User: An arginine on a helix of my target, an OsmC family peroxiredoxin from Chloroflexota, sits ringed by nanobody side chains in the starting model. What surrounds it?

Target: MDKVQVVLDNNYRTTISARHHLFHSDSPNEGGGDTASTPEEVLLGALGSCMAMTAKMYANRKGWALERVEVTLSLQRFNGKEYANYSGDAPFVHEITENIQFFGDLDAEQLARLKEISHKCPVRRVLANPVFFVEPVLEG

Starting nanobody: QVQLQESGGGLVQAGGSLRLSCAASGSDFYFLLMGWYRQAPGKQREFVAISDDDRTDYAGSVKGRFTISRDNAKNTVYLQMNSLEPEDTAVYYCNVGNIYGDYWGQGTQVTVSA

Reply: Numbering sequentially along each chain, that is target R61, met by binder L33, Y37, I50, N95 and D102. Nearby lie the target's hydrophobic M53, M57, Y58, I117 and P122 and basic K62, R113, K120 and R125. All structures and outcomes here are computed, not measured. Each trial is compared with the parent sequence, the best design so far.

User: What does R55E+G97K+I99K do?

Reply: It ranks worse, with no reliable binding pose. In CDR3, lysines replace G97, beside target R61, and I99, which rests against target C50, M53, T54 and P122. Positive charge plausibly suits neither spot.

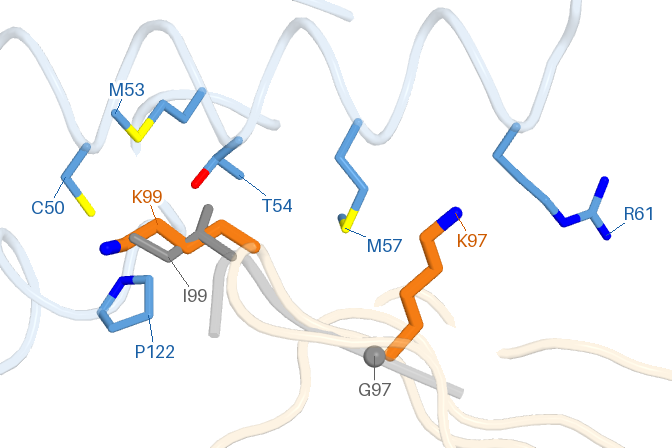
I99K and G97K near target M53, M57, R61 and P122, with old side chains gray, new ones orange and target residues blue. The close-ups each come from a single predicted structure, whose polar contacts are dashed; the text goes by what most predictions agree on, which may be fewer bonds.

User: And R55E+I99L?

Reply: This is a poorer predicted binder, and its placement is uncertain. Reversing the charge of R55 in CDR2 removes the partner of target E116, while leucine may fit the I99 site differently. Either could be responsible.

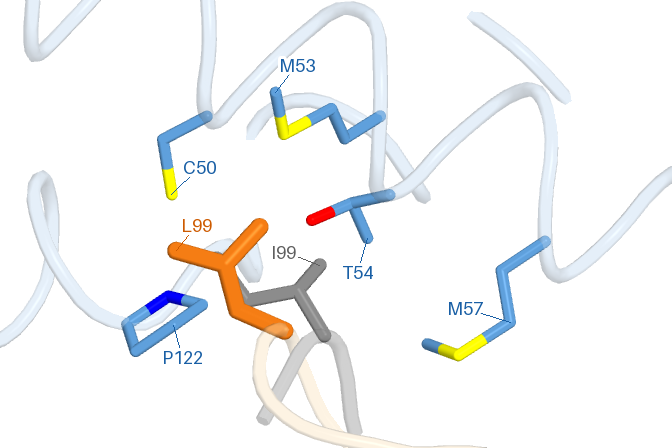
I99L beside target C50, M53, T54 and P122.

User: How about L33V+N95Q+N98D?

Reply: Predicted affinity decreases, and no pose is dependable. In the parent sequence, CDR1's L33 lies against target M57, Y58 and R61, and N95 hydrogen-bonds to that arginine. The side-chain length changes might disturb both.

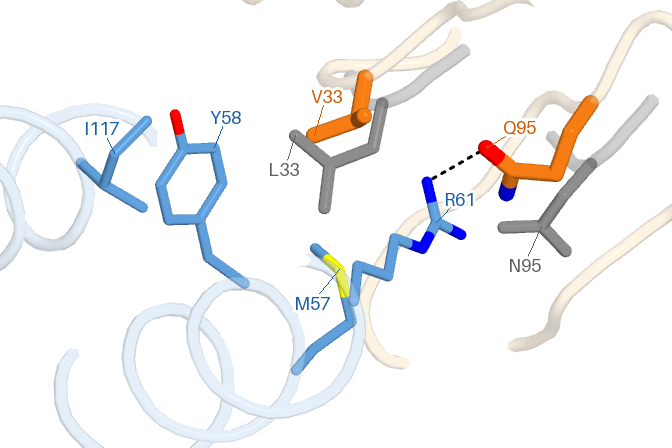
L33V and N95Q near target M57, Y58 and R61.

User: What about L32R alone?

Reply: It brings a large predicted loss, leaving the pose unresolved. L32 in CDR1 nestles against target I117 and K120, so arginine probably spoils a hydrophobic contact while putting positive charge beside a lysine.

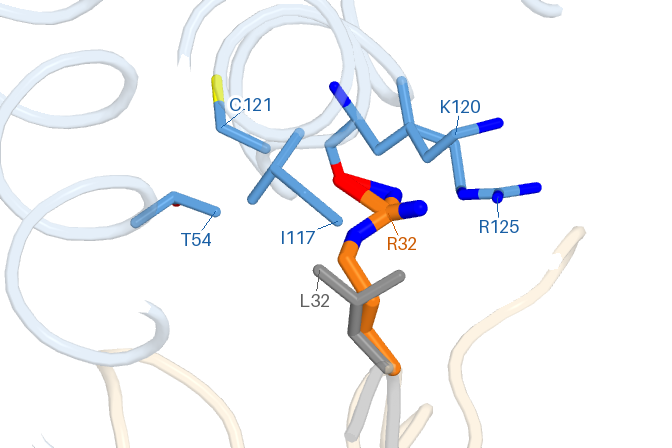
L32R near target I117, K120 and R125.

User: And L32Y+L33I+V96Q?

Reply: The variant ranks worse and cannot be placed reliably. Reshaping both CDR1 leucines may upset their fit, though the change at V96, which only grazes target R61, could contribute.

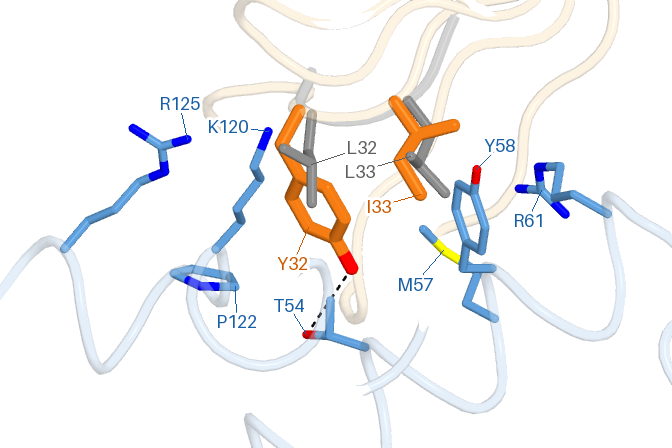
L32Y and L33I near target M57, Y58, R61 and K120.

User: What happens with N98D+Y100T?

Reply: Predicted affinity is essentially unchanged, and the parent sequence stays. T100 mostly gives up the tyrosine's contact with target P122, but D98 now touches that proline, perhaps compensating.

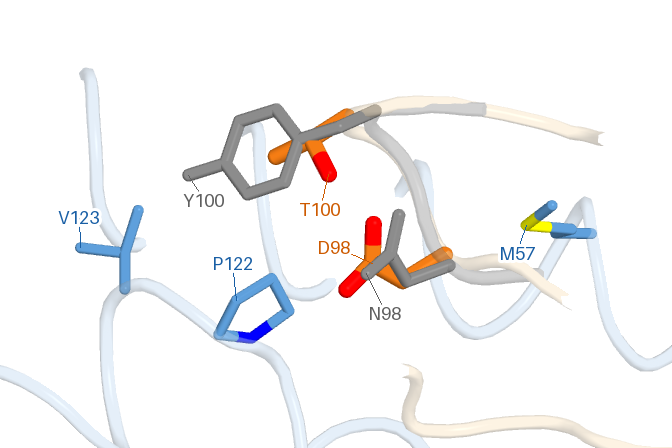
Y100T and N98D near target M57 and P122.

User: How does G97E+D102N fare?

Reply: It gives a large predicted gain and becomes the parent sequence. Where glycine scarcely reached the target, E97 lies against target M57 and forms a salt bridge with R61. N102 surrenders the aspartate's bridge to that arginine, and binder D52 gains a hydrogen bond to target Y58. Combining packing with charge pairing at 97 is the likely benefit, though neither substitution is tested alone.

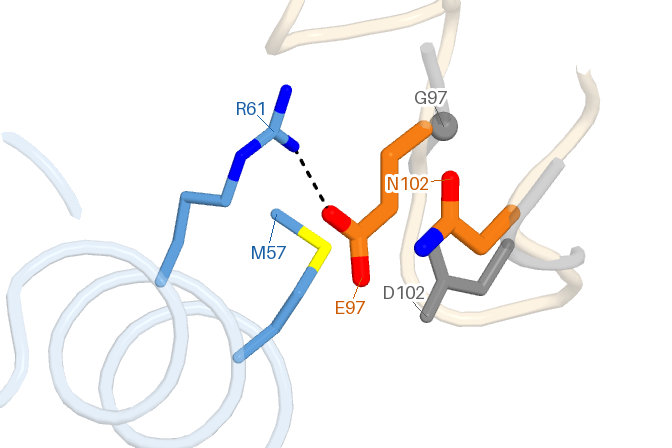
G97E and D102N beside target M57 and R61.

User: And D52N+N98R?

Reply: Predicted affinity decreases sharply, with no trustworthy pose. D52 in CDR2 pairs with target R113, a salt bridge that neutral asparagine cannot make. The added arginine in CDR3 may also hurt on this basic surface.

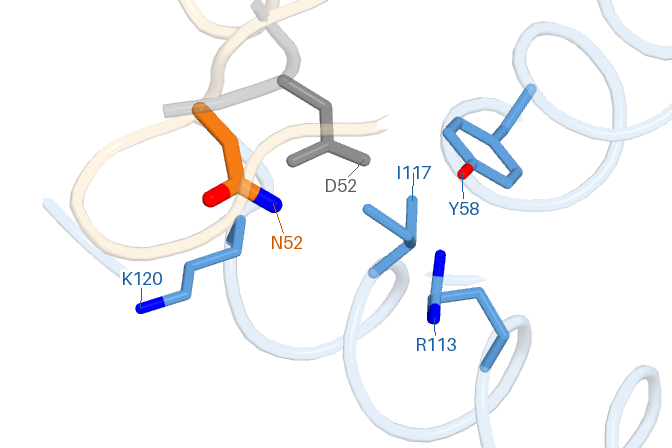
D52N among target Y58, R113, I117 and K120.

User: What does Y30N+L32N do?

Reply: It is a poorer predicted binder. N30 only brushes target R125, where tyrosine packed, and N32 loses the leucine's hold on target M57, I117 and K120. Binder F31 picks up contacts, apparently too little to offset two small polar replacements in CDR1.

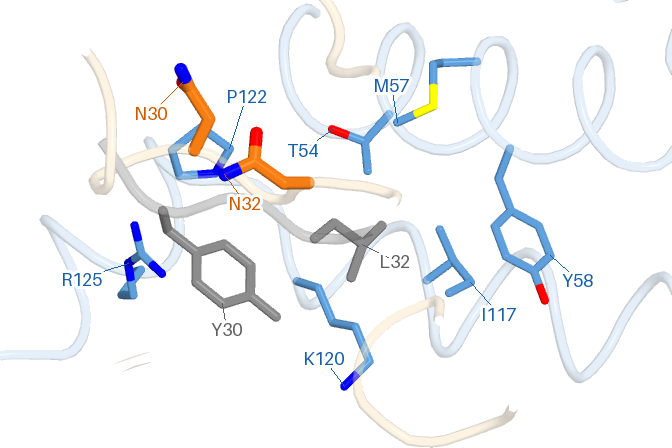
L32N and Y30N near target M57, I117, K120 and R125.

User: How about F29Y+D52N+R55K?

Reply: This ranks far worse. N52 hydrogen-bonds to target Y58 and R113 but lacks the salt bridge, K55 drops the pairing with target E116, and Y29 loses contact with target M1. Both D52N variants do badly, suggesting that the charge matters, although other substitutions accompany it each time.

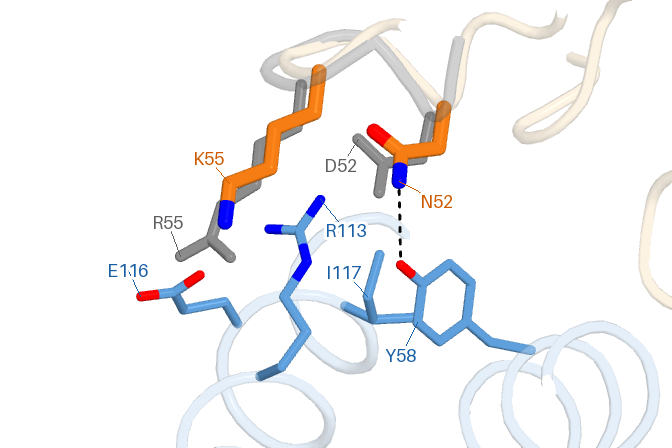
D52N and R55K near target Y58, R113 and E116.

User: And Y30W?

Reply: Predicted affinity increases, so it is carried forward. Tyrosine rested on target R125, whereas tryptophan spans K120, P122 and R125 and hydrogen-bonds to the K120 backbone. Binder D53 also gains a salt bridge with that lysine. This lone substitution earns the credit, probably through its broader ring and hydrogen-bond donor.

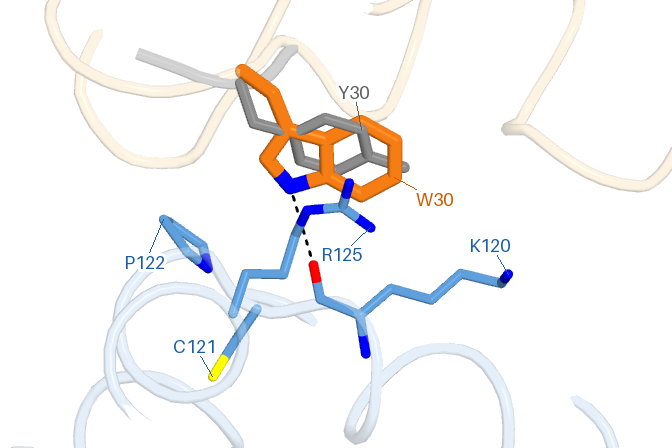
Y30W beside target K120, P122 and R125.

User: What about N95L+N98Q?

Reply: The result is a large predicted loss. L95 gives up the hydrogen bond to target R61, while Q98 settles against target P122. Binder W30 also loses its backbone hydrogen bond, hinting at a disturbance beyond CDR3.

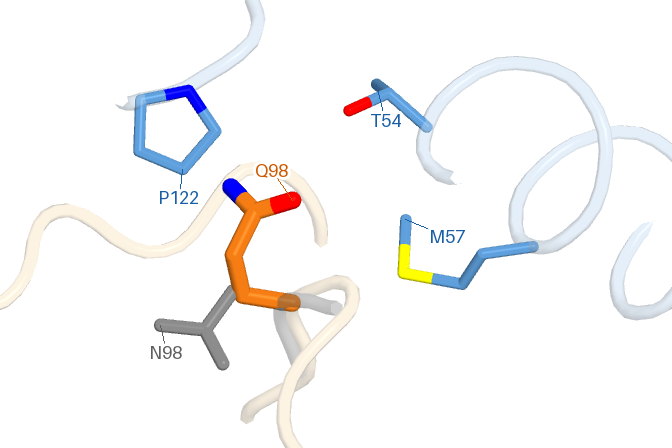
N98Q near target T54, M57 and P122.

User: And L33Y+I50Y+E97Y?

Reply: It is a much poorer predicted binder. Y33 and Y50 hydrogen-bond to target R61 and K62, respectively, but Y97 cannot keep the salt bridge, and position 33 loses target M57 and Y58. The new bonds seem a poor trade.

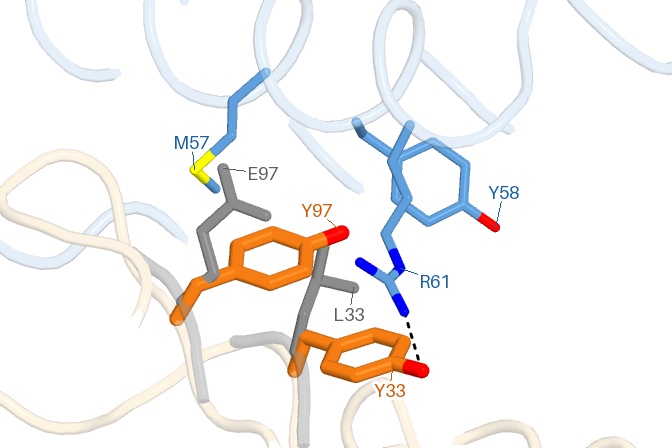
L33Y and E97Y near target M57, Y58 and R61.

User: How does D57W+N95L+N102E come out?

Reply: It ranks better and becomes the parent sequence. In CDR2, W57 lies against target Y58 and K62, where aspartate made only a glancing contact with the lysine. L95 swaps hydrogen bonding for packing on target R61, and E102 adds a salt bridge to it alongside binder E97. N95L thus appears in both a predicted loss and a predicted gain, leaving its own effect unclear.

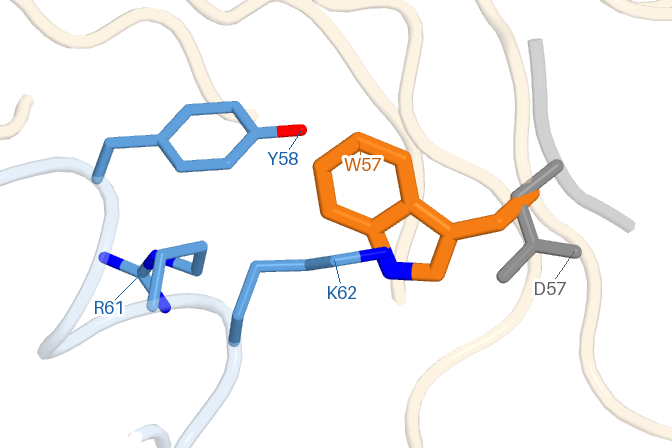
D57W beside target Y58, R61 and K62.

User: What does I50V+E97K+I99E do?

Reply: Predicted affinity decreases steeply, and the pose becomes uncertain. K97 would face target R61 with like charge, E99 would put an acid on a largely nonpolar patch, and V50 shortens a side chain touching that arginine.

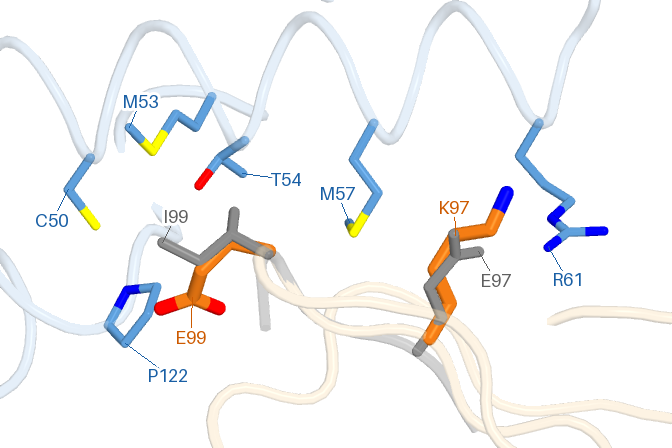
I99E and E97K, laid onto the parent sequence's pose, near target M53, M57, R61 and P122.

User: And L33T+L95H+N98L?

Reply: It ranks far worse, without a credible pose. Both replaced leucines lie against target R61, and L33 also covers target M57 and Y58, so more polar residues plausibly weaken this packing.

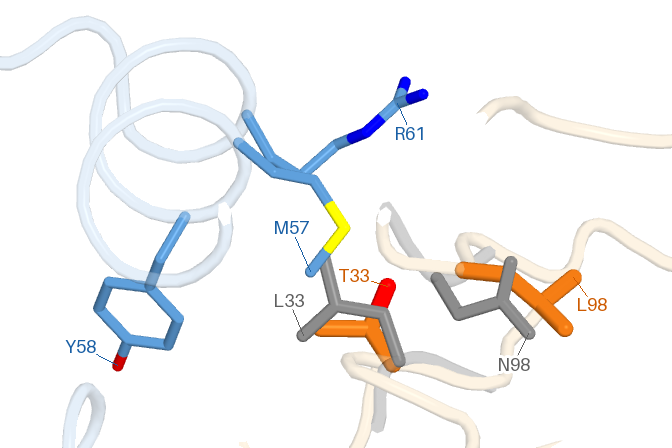
L33T and N98L, laid onto the parent sequence's pose, near target M57, Y58 and R61.

User: Which design ranks best overall?

Reply: The one carrying Y30W+D57W+N95L+G97E+D102E relative to the start. It is a far better predicted binder, with a confidently modelled interface.

Final nanobody: QVQLQESGGGLVQAGGSLRLSCAASGSDFWFLLMGWYRQAPGKQREFVAISDDDRTWYAGSVKGRFTISRDNAKNTVYLQMNSLEPEDTAVYYCLVENIYGEYWGQGTQVTVSA

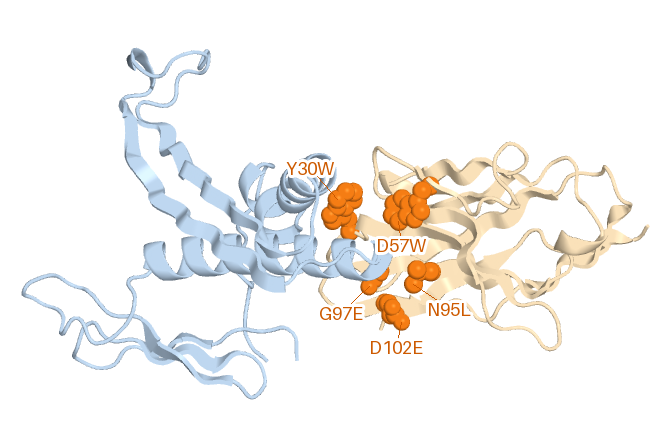
The final complex, with the target pale blue, the binder pale orange and side chains that differ from the start as orange spheres.

User: So what does this target want from a binder?

Reply: The predictions favor acids facing its basic residues, supported by hydrophobic packing. Binder E97 and E102 pair with target R61, while binder D52, D53 and D54 engage target R113 and K120, and binder R55 meets target E116. They also favor tryptophan at binder 30, over target P122 and R125, and, less certainly, at binder 57, against target Y58 and K62. Binder L32, L33 and I99 cover the nonpolar surface around target M53, M57 and I117. Every variant changing one of these three ranks worse, though only L32R is isolated.

The predictions argue against arginine at binder 32 and, from combined substitutions, against lysine at 97, charge at 99, small polar residues at 30, 32 or 33, and neutralizing D52.